# Reshaping an antibody against a Cyclonatronum response regulator

The target is a response regulator receiver domain-containing protein from Cyclonatronum: MEKKEVEFLLVDDDRIVLMLHEASLIRNKVTSEPKSFLNGPEALAYIREQYPKGKHFVILLDIYMPEMDGWEFIETLRDEDMIERSHIIIVTSSVDIPDRLKVEEYPEVIHMVIKALKKQDVEEIRKHPKLAPLLH

The starting antibody Fv (heavy chain H: and light chain L:, each numbered sequentially; unprefixed residues are the target's): VH: EVKLVESGGGLVKPGGSLKLSCAASGFTDTIALDSWVRQTPEKRLEWVATINYDEEFKYSLDSVKGRFTFFRDNARNTLYLQMSSLRSEDTAMYFCSRSESNVGLQYWGQGTLVTVSS VL: DVLMTQTPLSLPVGLGDQASISCRSSQSLLHSNGVTYLEWYLQKPGQSPKLLIYKVSNRYSGVPDRFSGSGSGTDFTLKISRVEAEDLGVYYCFQSTKMPYTFGGGTKLEIK

Structure prediction before any mutation:
Amino acid sequence: MEKKEVEFLLVDDDRIVLMLHEASLIRNKVTSEPKSFLNGPEALAYIREQYPKGKHFVILLDIYMPEMDGWEFIETLRDEDMIERSHIIIVTSSVDIPDRLKVEEYPEVIHMVIKALKKQDVEEIRKHPKLAPLLH
Amino acid sequence: EVKLVESGGGLVKPGGSLKLSCAASGFTDTIALDSWVRQTPEKRLEWVATINYDEEFKYSLDSVKGRFTFFRDNARNTLYLQMSSLRSEDTAMYFCSRSESNVGLQYWGQGTLVTVSS
Amino acid sequence: DVLMTQTPLSLPVGLGDQASISCRSSQSLLHSNGVTYLEWYLQKPGQSPKLLIYKVSNRYSGVPDRFSGSGSGTDFTLKISRVEAEDLGVYYCFQSTKMPYTFGGGTKLEIK
């Protein structure tokens, strides 16, 4: 069985959220090196550089960000043909849960979690059918 | 309006133990970070530990690891610092502080004094 | 660990004068995310520290505009354009770019 190279990317305009999610992923041994971005454009620049190398990305993506929201981020990945190896997990607040019909427009979204990640959320990510083969 | 109140300080001999409390009032934000910061008699400030609501983010100075345990009781909205094997260099005013949003240590308690002396 | 060095250790000033306090770090405080997490705190006698400036140059809510922060990399400055009596106390710089988080040694602002 071959092991694919996977990177966890965290995209959120709130530093505390990024710190909490990094710590949760590391503590629960899902990844040792998550990479965090305070905005969509910087995350996209990183993906453009790394995507041609054949990596898979698990992207924990905040939707409600200034400048470029998470929907625009996903659409940019589609437009630039970087979507096949990009696995989207929406990260949302308990008060701003996206409309279900809106989420269904984006089949690239494989999961949704409420901030901040708890141990149970990380276990659900690890066991997700689309991610489990990549992580082991 | 977050208000933080520390308690549990006192005079203790080297090798002793104390448990500090930081009671918070106001709303509980699960995204917030709570920290212990201490100030020595020489007025030096030292970050000691930081913890979030769910304890998934939980970090401290190496010099206190194994001697200090920190944790939360969210039902009481209270942060704890359990100190053991106390040394004279642990003598300090102990503050708790809270960071919310993308800003530094925004809220501070008044501090509780720990004196470690023979 | 990131060592934070403040100068001067004591700064006597007259009321209405400008004051300038330097903070230098042993390593760059530029985080990989492009932000510099350098903060300034004021501690008045008998009080807890209070946040003045975050991310190098942003004034916290309620902080007068006579306070300004600047710098990058390893060299940072807090300026007070017109010192008032309520500005007296000890100023600390603080970095939260790299763990363990560290404070500077303090600068005491006092009347000459």

All structures and binding effects here are inferred by computation, not observed in experiments.

## 1. What do H:L33A and L:Y37G do?

Prediction: The variant is far inferior by the score, so the starting design remains the baseline. H:Leu33 in CDR-H1 rests against Ile16, and L:Tyr37 in CDR-L1 against Arg15, both on a target helix. With these side chains cut back, no reliable pose emerges. Lost packing is a plausible cause, though the two changes cannot be separated.

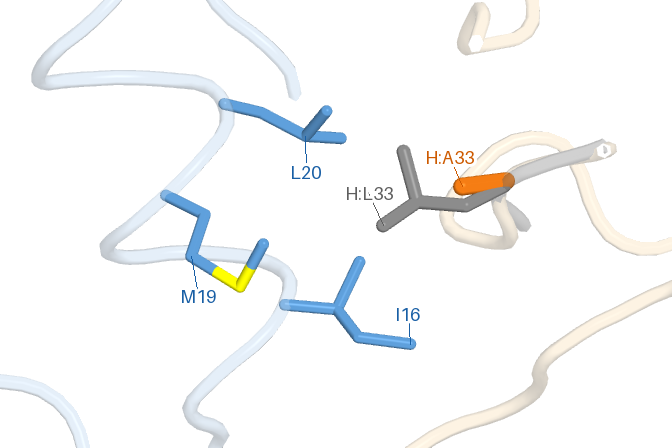
H:L33A near Ile16, Met19 and Leu20, overlaid on the earlier pose, with the old side chain gray, the new one orange and target residues blue. In every panel, a dashed line is a polar contact in that particular model; the discussion ignores those that don't recur across predictions.

## 2. How does the pair H:F57L and L:Y37I fare?

Prediction: By the score, it is greatly inferior, and the baseline stands. H:Phe57 in CDR-H2 covers Met19, Leu20 and Ala23, while L:Tyr37 meets Arg15. Both replacements are hydrophobic, yet the variant cannot be placed with confidence. One or both sites may need the broad face of a ring.

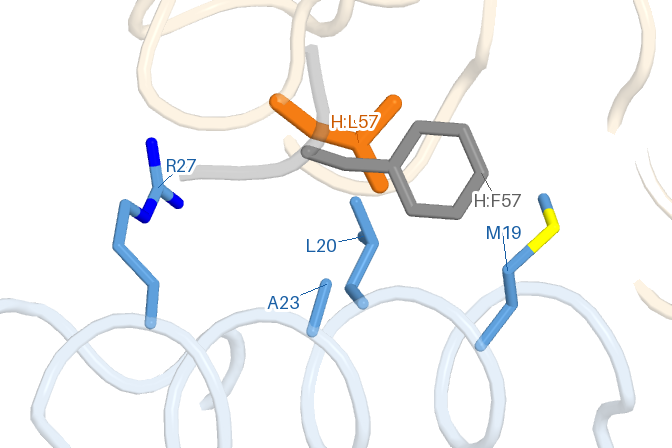
H:F57L beside Met19, Leu20, Ala23 and Arg27.

## 3. What follows from H:A32G and H:E56D?

Prediction: The result is superior by the score and becomes the baseline. In CDR-H2, H:Glu56 hydrogen-bonds to Ser24 and Asn28. The shorter aspartate instead engages Arg27 through packing, a backbone hydrogen bond and a salt bridge. H:Gly32 grazes Ile16, where alanine has no lasting contact. Packing of H:Ile31 on Ile16 and H:Asp54 on Lys118 disappears. The new charge pair may help, but so may glycine's flexibility.

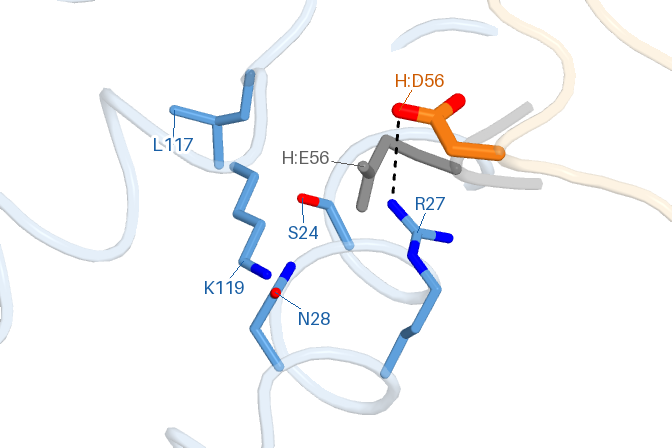
H:E56D with Ser24, Arg27, Asn28, Leu117 and Lys119.

## 4. Where do H:I31F, L:N33G and L:Y37F lead?

Prediction: This variant is inferior by the score and is set aside. H:Phe31 keeps isoleucine's contact with Lys115 but loses Ala116. L:Gly33 trades packing on Leu38 for a backbone hydrogen bond with Ser36, and L:Phe37 touches Leu38 as well as Arg15. L:Ser32 reaches Lys35, while H:Asp56 moves its salt bridge from Arg27 to Lys118. So much shifts that no single cause stands out.

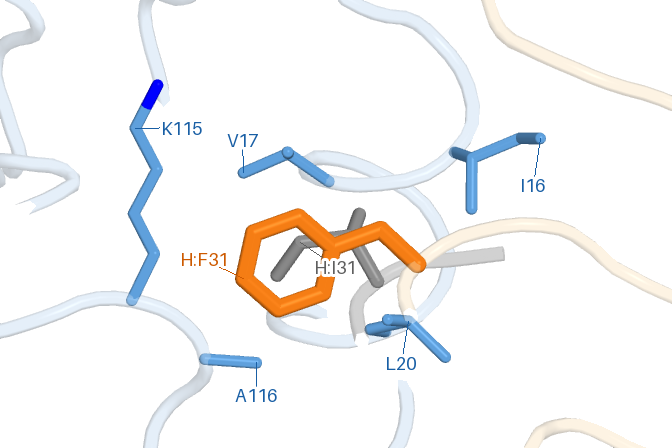
H:I31F among Ile16, Val17, Leu20, Lys115 and Ala116.

## 5. What is the effect of H:L33I?

Prediction: This change alone is far inferior by the score, and leucine stays. In the baseline, H:Leu33 packs against Ile16 and Met19. Isoleucine keeps only Ile16, and the salt bridge from H:Asp56 to Arg27 also goes. The two side chains are isomers, so shape probably matters: branching nearer the backbone seems to leave Met19 out of reach.

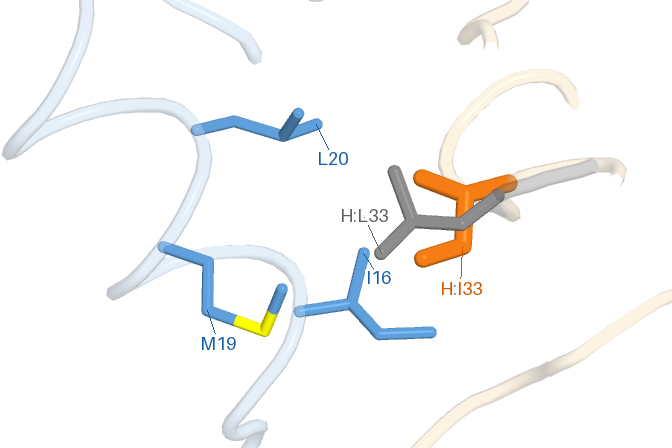
H:L33I facing Ile16, Met19 and Leu20.

## 6. How do H:N102S and L:N33L compare with the baseline?

Prediction: Together they are superior by the score, and both carry forward. L:Asn33 touches only Leu38, whereas leucine spreads across Leu18, Ser36, Phe37 and Leu38, a largely nonpolar patch suited to its side chain. In CDR-H3, H:Ser102 retains asparagine's hydrogen bond to the Arg15 backbone but gives up the Asp13 bond and Asp14 packing. The wider packing is an appealing explanation, though it is not tested alone.

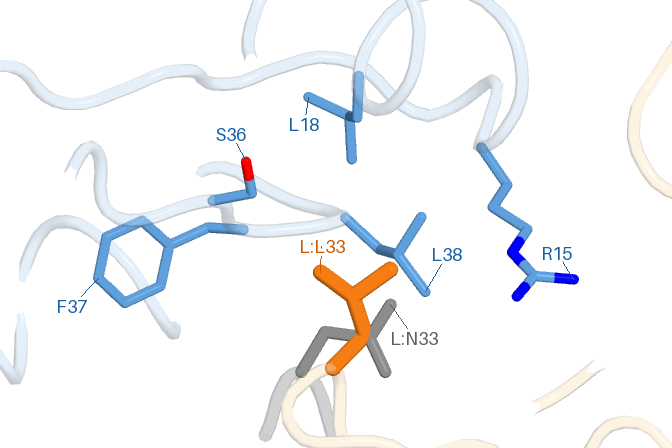
L:N33L with Arg15, Leu18, Ser36, Phe37 and Leu38.

## 7. What comes of H:I31L and H:E100D?

Prediction: The score is essentially level, leaving the baseline in place. H:Leu31 leans on Lys115 and Ala116 just as isoleucine does. At H:100 in CDR-H3, either acid only brushes Ile16. Both changes preserve chemistry and contacts, which fits the flat result.

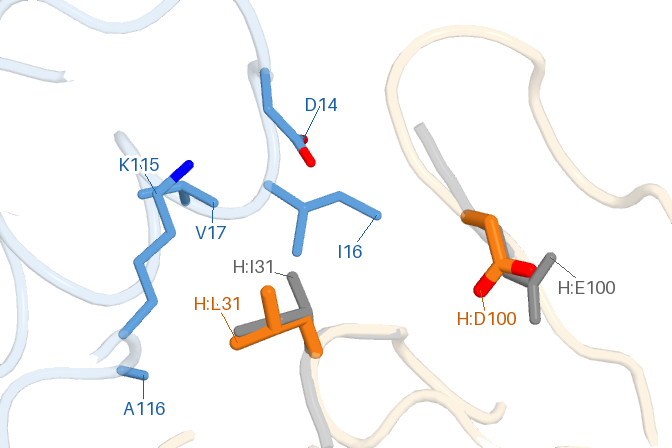
H:I31L and H:E100D near Asp14, Ile16, Val17, Lys115 and Ala116.

## 8. What happens with H:I31P, H:D56F and L:S96E?

Prediction: The trio is much inferior by the score and is dropped. H:Pro31 contacts Val17 in place of Lys115 and Ala116. H:Phe56 lies against Leu20, Ser24 and Arg27, but lacks aspartate's salt bridge and backbone hydrogen bond. In CDR-L3, L:Glu96 keeps the backbone bond to Arg15 and loses serine's other hydrogen bond, forming no salt bridge despite its charge. Any of these losses could contribute.

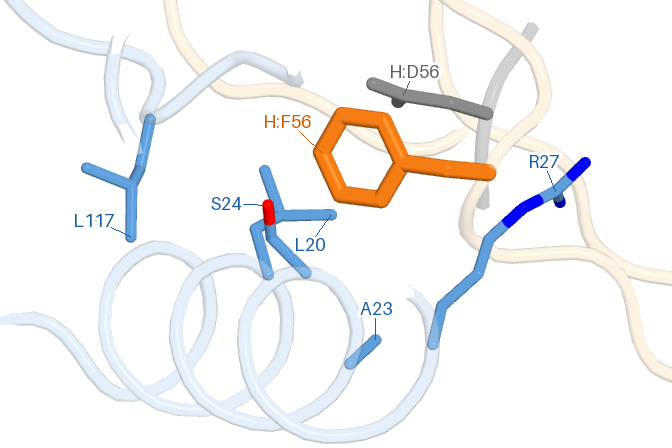
H:D56F beside Leu20, Ala23, Ser24, Arg27 and Leu117.

## 9. What does L:S96W do?

Prediction: Tryptophan is superior by the score and joins the baseline. It keeps the backbone hydrogen bond to Arg15 and exchanges serine's other bond for packing on Arg15 and Met19. H:Leu33 gains contact with Met19, and L:His31 hydrogen-bonds to Arg15, although H:Asp56 loses its Arg27 salt bridge. The large indole ring probably fills space against these two long target side chains.

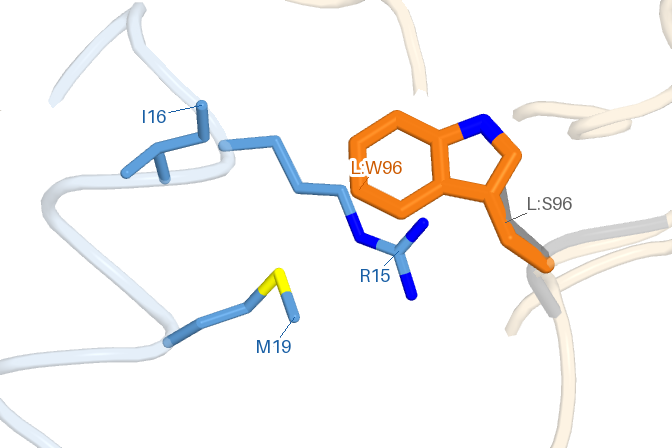
L:S96W with Arg15, Ile16 and Met19.

## 10. How does the design respond to H:D56E and L:L33Q?

Prediction: It is about equal by the score, and neither change is kept. H:Asp56 now merely packs on Arg27; glutamate hydrogen-bonds to Ser24 and Asn28, packs on Ser24 and makes a backbone bond with Arg27. L:Gln33 retains only Leu38 from leucine's patch. L:Val35 gains Leu38, while the H:Asp54–Lys118 salt bridge and L:His31–Arg15 bond vanish. Gains and losses may cancel.

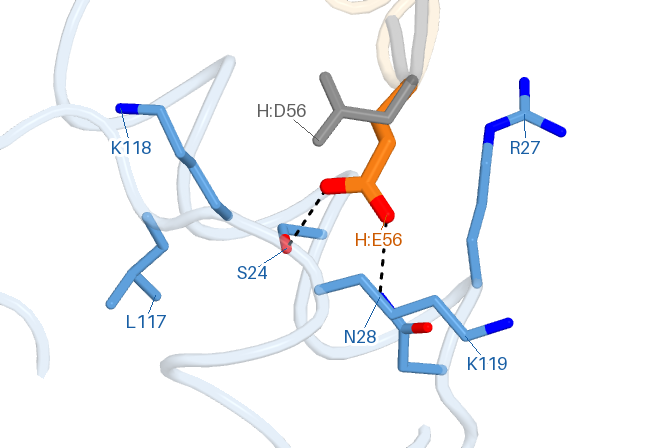
H:D56E near Ser24, Arg27, Asn28, Leu117, Lys118 and Lys119.

## 11. What about L:Y101W?

Prediction: The score hardly moves, so tyrosine remains. L:Tyr101 in CDR-L3 only skims Met19, and the larger tryptophan packs against it. However, H:Leu33 and L:Trp96 both lose their Met19 contacts. The ring appears to replace existing packing rather than add to it.

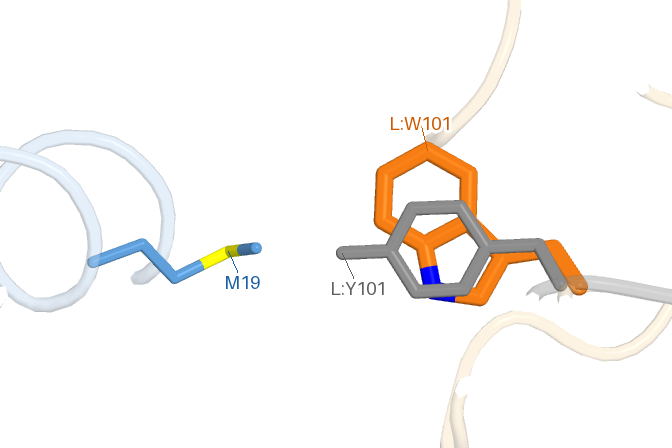
L:Y101W next to Met19.

## 12. What results from H:N52S, H:D54S and H:S102Q?

Prediction: This combination is superior by the score and takes over as the baseline. By now H:Ser102 makes only glancing contacts with Asp13, Asp14 and Arg15. The longer glutamine hydrogen-bonds to the Asp13 backbone, packs on Asp14 and forms a backbone bond with it.

In CDR-H2, H:Ser52 barely reaches Leu20, where asparagine packs, and H:Ser54 gives up the Lys118 salt bridge. H:Leu33 picks up Leu20 as H:Phe57 loses it, H:Asp56 gains Ala23, and L:Trp96 gains Ile16. The smaller serines may let the interface settle, but credit belongs to the set.

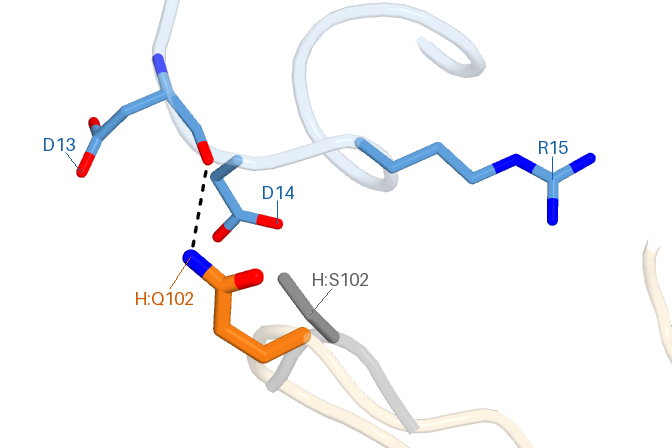
H:S102Q with Asp13, Asp14 and Arg15.

## 13. How does H:D56Q fare?

Prediction: By the score, glutamine is far inferior, and the baseline holds. H:Asp56 packs along Ala23, Ser24 and Arg27 and hydrogen-bonds to Ser24. With glutamine the antibody adopts a different pose, in which H:Gln56 bonds to Glu22 and the backbones of Pro34 and Ser36, and rests on Lys35. Since similarly sized glutamate is tolerated in step 10, negative charge may help position this loop, even without a steady salt bridge.

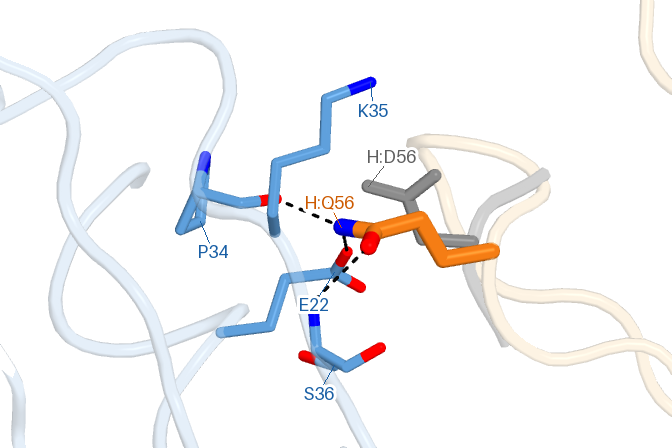
H:D56Q with Glu22, Pro34, Lys35 and Ser36, the earlier binder overlaid on the variant's pose.

## 14. What do H:E100Q, H:S101R and L:V35W bring?

Prediction: The variant is greatly inferior by the score and is not adopted. H:Ser101 hydrogen-bonds to Asp14, whereas arginine only grazes Asp14 and Ile16, with no salt bridge. H:Gln100 brushes those two residues as glutamate does, and L:Trp35 meets Leu38 as valine does. The lost bond or added bulk may hurt, but the contacts do not fully explain so large a drop.

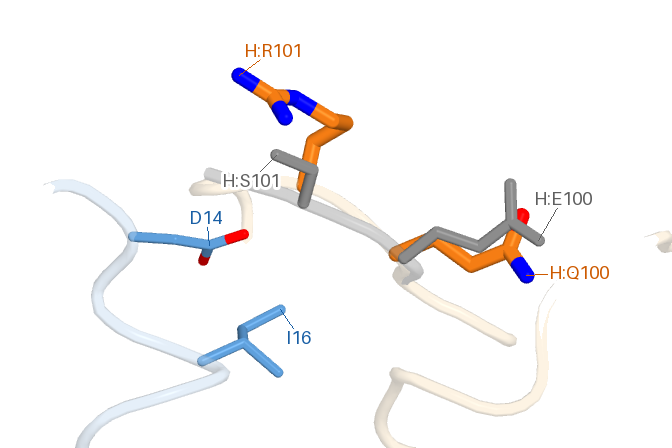
H:S101R and H:E100Q beside Asp14 and Ile16.

## What this target wants from a binder

The best design comes from step 12 and is far superior to the start by the score, with a confidently predicted interface. It carries H:A32G, H:N52S, H:D54S, H:E56D, H:N102Q, L:N33L and L:S96W.

Final sequence: VH: EVKLVESGGGLVKPGGSLKLSCAASGFTDTIGLDSWVRQTPEKRLEWVATISYSEDFKYSLDSVKGRFTFFRDNARNTLYLQMSSLRSEDTAMYFCSRSESQVGLQYWGQGTLVTVSS VL: DVLMTQTPLSLPVGLGDQASISCRSSQSLLHSLGVTYLEWYLQKPGQSPKLLIYKVSNRYSGVPDRFSGSGSGTDFTLKISRVEAEDLGVYYCFQWTKMPYTFGGGTKLEIK

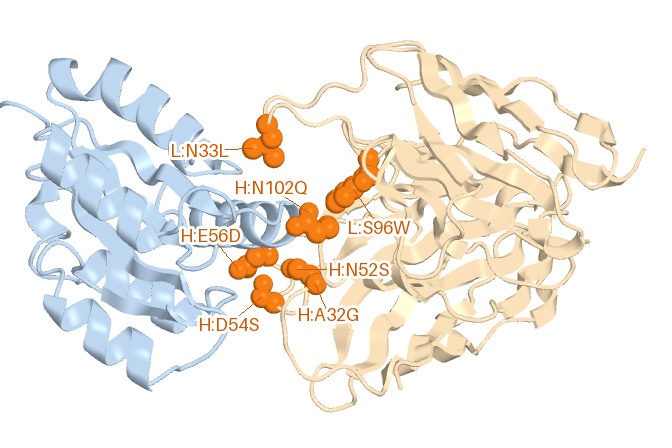
The final complex, with the target pale blue, the binder pale orange and side chains that differ from the start as orange spheres.

The predictions favor close packing along the helix from Arg15 to Arg27. Single changes support leucine at H:33, against Ile16, Met19 and Leu20; tryptophan at L:96, against Arg15, Ile16 and Met19; and an acid at H:56, near Ser24 and Arg27.

Combined changes suggest keeping rings at H:57 and L:37, leucine on the Leu38 patch at L:33, and an aliphatic side chain by Lys115 at H:31. Neutral hydrogen-bonding residues, H:Ser101 and H:Gln102, appear to suit the Asp13–Asp14 loop.

The predictions argue against isoleucine at H:33, removing the charge at H:56 and, less certainly, shrinking the side chains that rest on the helix at H:33, H:57 and L:37. Extra bulk at L:101, which only displaces other contacts, brings no predicted benefit.